# Residue swaps in a minibinder against purine-nucleoside phosphorylase

The target is a bacterial purine-nucleoside phosphorylase.

Target sequence: MHSVRTAAATGARTMILTNGAGGIKEHWTPGTPVLISDHINLTADSPLEGATFIDLTDLYSARLRAIAHEVEPDLDEGVYCQFRGPHYETPAEVQMAKAIGGHIVGMSTALEAIAAREAGMEVLGMSLITNLAAGIQKTPLSHEEVIEAGRAAEGRIGGMLARIVGAL

Starting binder: EDITLIKLNFLAKNFRMTQEIIIDKKGGKTKVPGDIEFDDGDDEDEELEKEIRDMFEKIYNDILDFFRRRRRRRR

Structure prediction before any mutation:
């Protein structure tokens, strides 16, 4: 919250939020970046205080996503289901997320996105798929898998983000 | 002005790392505040920390190099 308001005071108009997350769609391989089209906040929490009315219908800006697609046409989109954490989701929790329209499961991002919109910024969200989510992935989740997904993506992500910012 | 904030966030069981990158599209200086949080006493996360730190550093350097090249071409 504080860092978002400080950035807005210095003139920032765009917030790009990235995270590592579990994929529900089976064709997303580890290292795949996915744009966040919307989120489902299962924490039932909000960063906003008081009676604040913020329009969240285009929270993950369609305009910014169009720019991202021009830079990287292969990017897919998905709905980000935020859990509280700190533990990975159970198979039943993943099936609940899938049943309500989720495509990505993770433990960050949703509250920061809301705070950025309150501060008047446009938001682009991107999840790096580090693993298929519990119950969808046939093998247990591991730190080593996450490291390997990050290494597979690291040579790509920086250049992609830079090109997106350059096209804003 | 057109300033963009990029937040890199990585969360695992006993490990959280964030990195913020501020970009002025005109080729202004990028500020990099960041933080790392660990559960005390879990030495097995040292390898994970190093790998994620190296990943964040490479992402940052790639972004920085991109905008350094654009500044030089504007001459």
């Amino acid at each position: 919250m504080h860092s978002v308001r400080t950035a807005a005071a210095t003139g920032a108009r765009t917030m790009i939020l990235t995270n590592g997350a579990g994929g529900i769609k089976e064709h997303w391989t580890p290292g795949t970046p996915v744009l966040i089209s919307d989120h489902i906040n299962l924490t039932a929490d909000s960063p906003l205080e008081g009676a604040t009315f913020i329009d969240l219908t285009d929270l993950y800006s369609a305009r910014l996503r169009a720019i991202a697609h021009e830079v990287e046409p292969d990017l897919d989109e998905g709905v980000y289901c935020q859990f509280r954490g700190p533990h990975y989701e159970t198979p039943a929790e993943v099936q609940m997320a899938k049943a309500i329209g989720g495509h990505i499961v993770g433990m960050s991002t949703a509250l920061e996105a809301i705070a950025a919109r309150e501060a008047g910024m446009e938001v682009l969200g991107m999840s790096l798929i580090t693993n298929l989510a519990a119950g969808i992935q046939k093998t247990p989740l591991s730190h080593e898998e996450v490291i390997e997904a990050g290494r597979a993506a690291e040579g790509r992500i920086g250049g992609m983000l830079a090109r997106i910012v350059g096209a804003l | 002005e057109d300033i963009t904030l990029i937040k890199l966030n990585f969360l695992a069981k006993n490990f959280r790392m964030t990195q913020e990158i501020i970009i002025d599209k005109k080729g202004g200086k990028t500020k990099v505040p960041g933080d790392i949080e660990f559960d005390d006493g879990d030495d097995e996360d040292e390898e994970l920390e190093k790998e994620i730190r190296d990943m964040f550093e490479k992402i940052y350097n790639d972004i920085l190099d991109f905008f350094r090249r654009r500044r030089r071409r504007r001459r």

All structures and binding changes are computed predictions, not measurements.

## 1. K7I + E57I

If K7I + E57I is made, binding is likely to be far poorer, so the start remains the running best. Binder Lys7 pairs its backbone with target Ile16 and Thr18 and forms a salt bridge with target Glu112, while binder Glu57 has no stable contact. The variant cannot be placed reliably. Losing the salt bridge is a plausible cause, though neither swap is isolated.

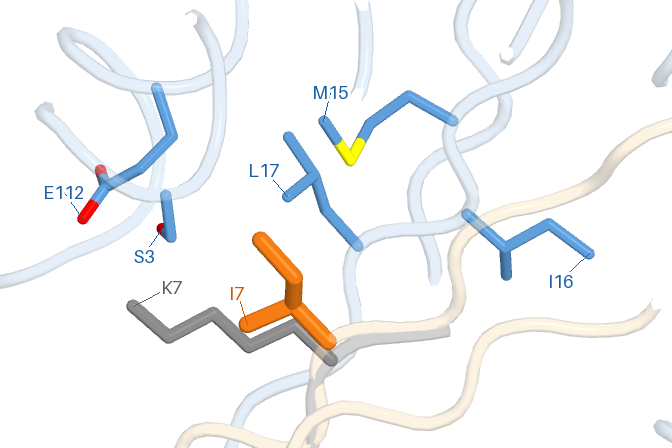
K7I near target Leu17 and Glu112, with the old side chain gray, the new one orange and target residues blue. Here and below, any dashes link polar atoms that lie close in one sampled model; a bond that most other predictions lack is treated as absent in the text.

## 2. L5A + E20L

Consider L5A + E20L, which is predicted to improve binding and becomes the running best. Binder Ala5 gives up packing against target Met15 but keeps its backbone hydrogen bonds. Binder Leu20 rests against target Ser3 and Thr6, whereas glutamate only grazed Ser3. Leucine may cover this helix surface better, and new hydrogen bonds from binder Lys7 and Asn9 may also contribute.

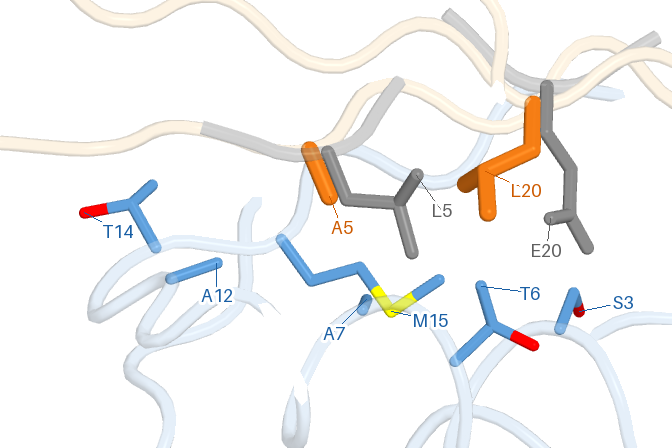
L5A + E20L near target Ser3, Thr6 and Met15.

## 3. D45G + F66Y

For D45G + F66Y, predicted binding is steady, and the design is not adopted. Binder Gly45 loses the aspartate's hydrogen bond to target His143. Binder Tyr66 lies against target Ala162 and Arg163, as phenylalanine did. The swaps may both be neutral or may offset each other.

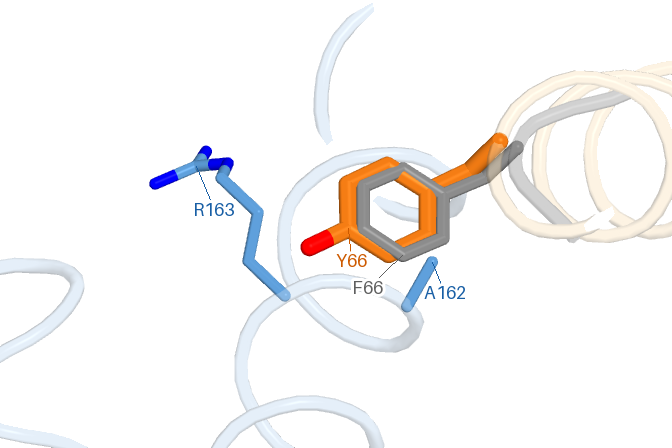
F66Y beside target Ala162 and Arg163.

## 4. L11F + R16K

The L11F + R16K variant is modelled on par with the running best, which stays. Binder Phe11 keeps leucine's contact with target Met107 and also reaches Ser108, but binder Asn9 loses its hydrogen bond to that serine. Binder position 16 makes no lasting contact either way.

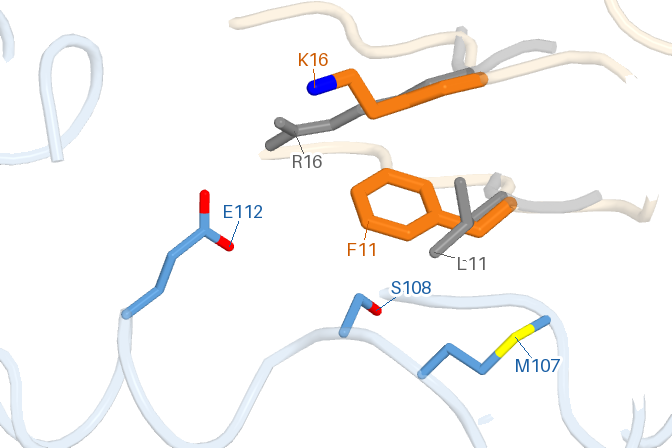
L11F + R16K with target Met107, Ser108 and Glu112.

## 5. K25M + E47Y

If K25M + E47Y is made, predicted binding is comparable, and neither swap is kept. Binder Met25 still touches target Val165 but lacks lysine's hydrogen bonds to the target backbone. Binder Tyr47 loses glutamate's contact with target Ile147. New contacts from binder Phe10, Ala12 and Lys13 may compensate.

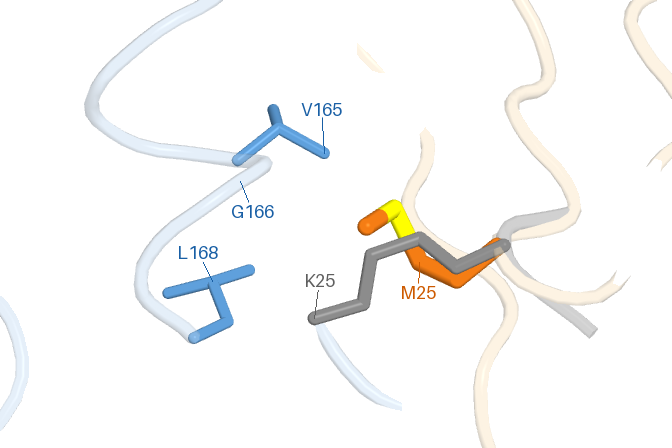
K25M near target Val165, Gly166 and Leu168.

## 6. I6T + I59Y

Consider I6T + I59Y, which is predicted to worsen binding greatly and is dropped. Binder Ile6 sits against target Ile16 and Leu161, and binder Ile59 against target Ile157 and Gly158. No dependable binding arrangement emerges for the variant. Threonine may be too polar for its site, tyrosine too bulky, or both.

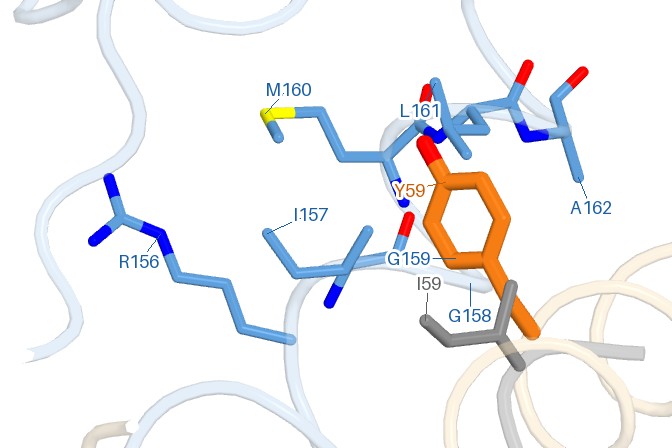
I59Y, overlaid on the earlier design's pose, near target Ile157, Gly158 and Leu161.

## 7. L8G + E47V

For L8G + E47V, predicted binding is far lower, and the running best stands. Binder Gly8 retains little of leucine's contact with target Thr18, and binder Val47 loses the contact with target Ile147. That second loss is tolerated in design 5, which casts suspicion on glycine, a residue that often destabilizes strands.

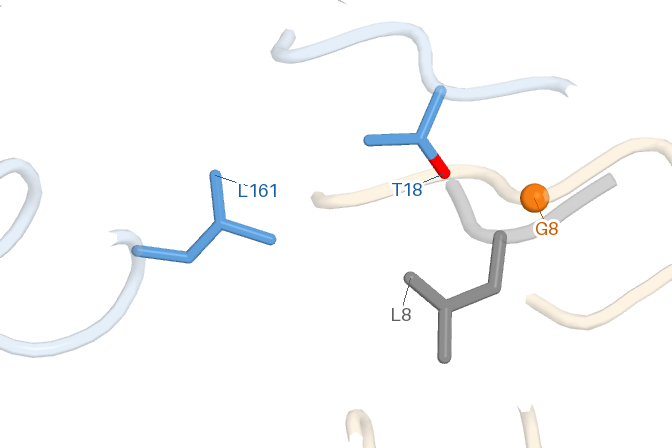
L8G near target Thr18 and Leu161.

## 8. I3F + M55E

The I3F + M55E variant is expected to perform far worse than the running best and is discarded. Binder Phe3 preserves isoleucine's contacts with the target's Gly11–Arg13 loop. Binder Met55 packed against target Gly150 and Glu154, whereas Glu55 brings a negative charge close to that glutamate. Repulsion and lost packing probably contribute.

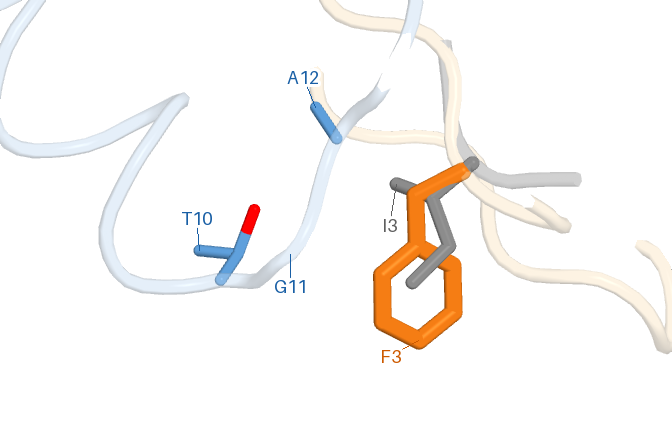
I3F beside target Thr10, Gly11 and Ala12.

## 9. F10L + I23R

If F10L + I23R is made, predicted binding is far poorer, so both swaps are left behind. Binder Phe10 contacts target Gly20, Thr130 and Val146, and binder Ile23 meets target Val165. The variant's placement is uncertain. Removing the ring or putting a charge against valine could each disrupt nonpolar packing.

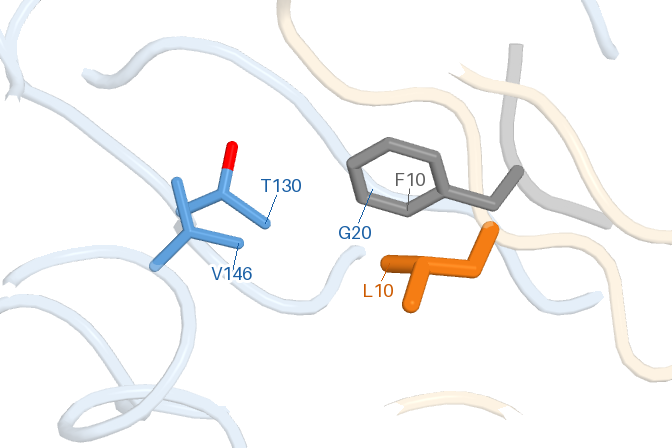
F10L near target Gly20, Thr130 and Val146.

## 10. E51R + D54N

Consider E51R + D54N, which leaves predicted binding about the same and is not retained. Binder Arg51 loses glutamate's salt bridge to target Arg151 and most of its contact with target Ile147. Binder position 54 only brushes target Glu154 before and after. This salt bridge appears dispensable.

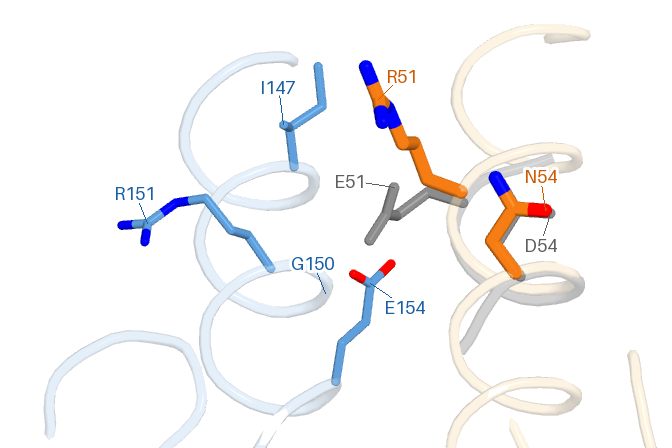
E51R + D54N near target Ile147, Arg151 and Glu154.

## 11. I3Q + D45T

For I3Q + D45T, computed binding is lower, and the design is set aside. Binder Gln3 trades packing against target Gly11 for a hydrogen bond to target Thr10. Binder Thr45 loses the bond to target His143. Design 3 also loses that bond without a net cost, so glutamine may be the liability.

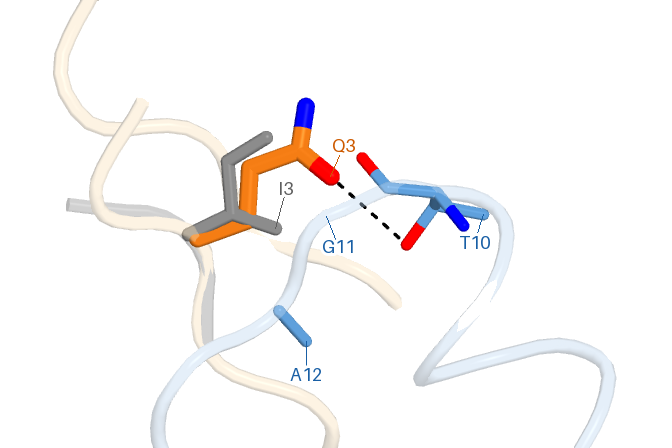
I3Q beside target Thr10, Gly11 and Ala12.

## 12. D2R + F66Y

The D2R + F66Y variant is predicted to perform better than the running best and replaces it. Binder Asp2 skimmed target Arg13, while Arg2 has no persistent contact. Binder Tyr66 keeps phenylalanine's packing against target Ala162 and Arg163. Elsewhere, binder Lys7, Phe10 and Ala12 gain contacts, while binder Asn9 and Pro33 lose some. The swapped residues' contacts do not explain the improvement, and F66Y brings no net gain alongside D45G in design 3.

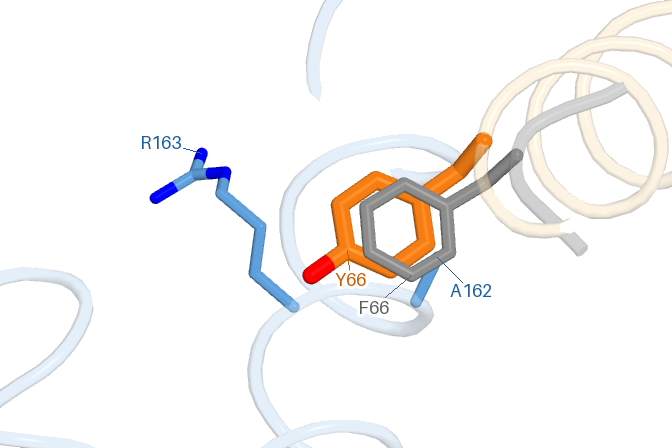
F66Y with target Ala162 and Arg163.

## 13. L8F + N9A

If L8F + N9A is made, binding is expected to be far poorer, leaving the running best in place. Binder Phe8 packs more fully against target Thr18 and Leu161. Binder Ala9 loses the hydrogen bond to target Ser108 but pairs with the target backbone. Binder Phe10, Leu11 and Ala12 lose earlier contacts, suggesting that the strand shifts unfavorably despite local gains.

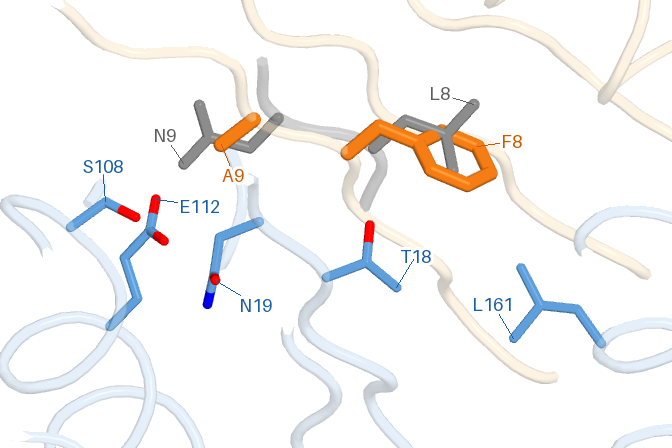
L8F + N9A near target Thr18, Ser108 and Leu161.

## 14. I3L + K58E

Consider I3L + K58E, which worsens predicted binding and is not carried forward. Binder Leu3 shifts its packing from target Gly11 to Thr10. Binder Glu58 still touches target Glu154, but with a like charge where lysine offered an opposite one. Neighboring binder Ile59 also loses contacts. As in design 8, repulsion is plausible, though both designs also alter binder Ile3.

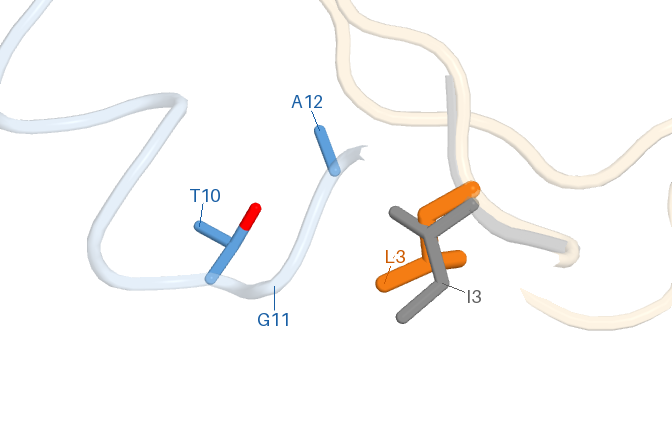
I3L beside target Thr10, Gly11 and Ala12.

## 15. Y66I + R75E

For Y66I + R75E, modelled binding is far lower, and both swaps are dropped. Binder Ile66 keeps contact with target Ala162 but meets target Gly159 instead of Arg163. Binder position 75 has no regular contact in either form. Branched isoleucine may cover the target helix less well than a flat ring.

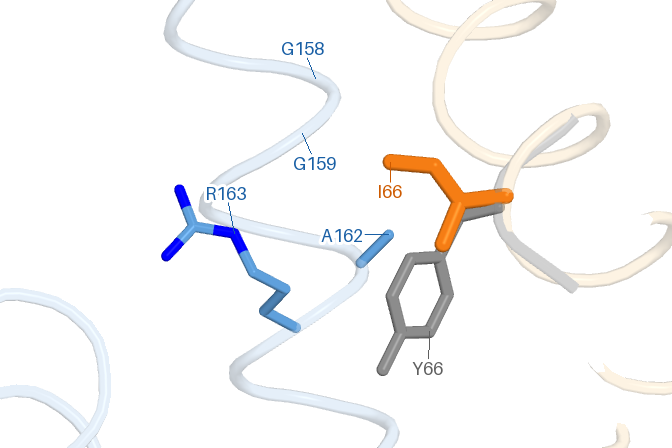
Y66I near target Gly159, Ala162 and Arg163.

## 16. E51M + Y66A

The E51M + Y66A variant is predicted to perform worse than the running best, which holds. Binder Met51 loses the salt bridge but packs against target Ile147, Gly150 and Arg151. Binder Ala66 scarcely reaches target Ala162 and no longer meets target Arg163. Since design 10 tolerates losing the bridge, the missing ring is the likelier cause.

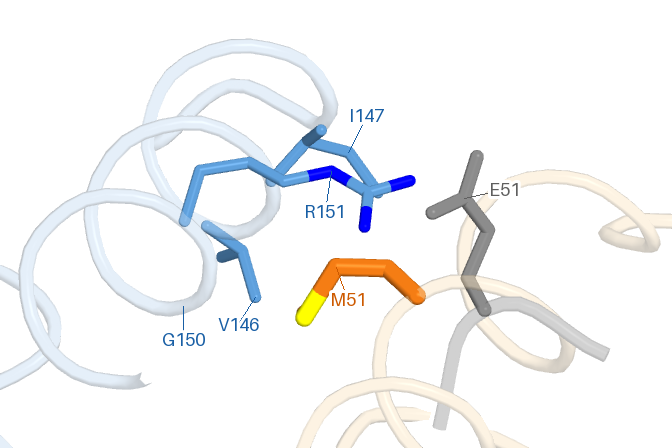
E51M near target Ile147, Gly150 and Arg151.

## 17. F10Y + K25Q

If F10Y + K25Q is made, predicted binding is poorer, and neither swap is kept. Binder Phe10 packed against target Thr130, Val146 and Gly150, but Tyr10 only grazes the valine, perhaps because its hydroxyl fits badly. Binder Gln25 loses lysine's hydrogen bonds to the target backbone, a loss tolerated in design 5.

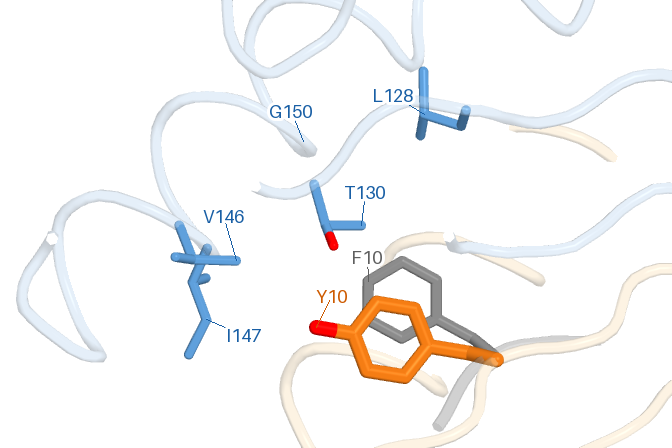
F10Y near target Thr130, Val146 and Gly150.

## What the predictions favor

Design 12 is the overall best, carrying D2R + L5A + E20L + F66Y. Its interface is confidently modelled, and its predicted binding is far better than that of the start.

Final binder: ERITAIKLNFLAKNFRMTQLIIIDKKGGKTKVPGDIEFDDGDDEDEELEKEIRDMFEKIYNDILDYFRRRRRRRR

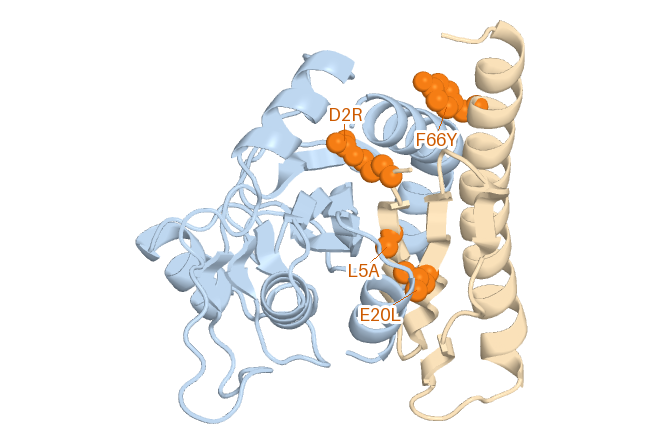
The final complex, with the target pale blue, the binder pale orange and side chains that differ from the start as orange spheres.

The predictions favor a binder strand whose positions 3, 5 and 7 pair with the target backbone from Arg13 to Thr18, together with a helix covering the target from Ile147 to Gly166. Because swaps come in pairs, individual preferences are inferences.

On the binder's strands, the favored side chains are nonpolar Ile3, Ile6, Leu8, Phe10, Leu20 and Ile23, with Lys7 facing target Glu112 and polar Asn9 facing target Ser108. Alanine suffices at position 5. On the binder's helix, they are nonpolar Met55 and Ile59, Lys58 beside target Glu154, and an aromatic ring at position 66. The salt bridge from binder Glu51 and the hydrogen bonds from binder Lys25 appear optional.

The predictions argue against acidic binder residues near target Glu154, glycine within the pairing strand, polar or charged groups at the nonpolar sites, added bulk at binder positions 8 and 59, and removing the rings at binder positions 10 and 66.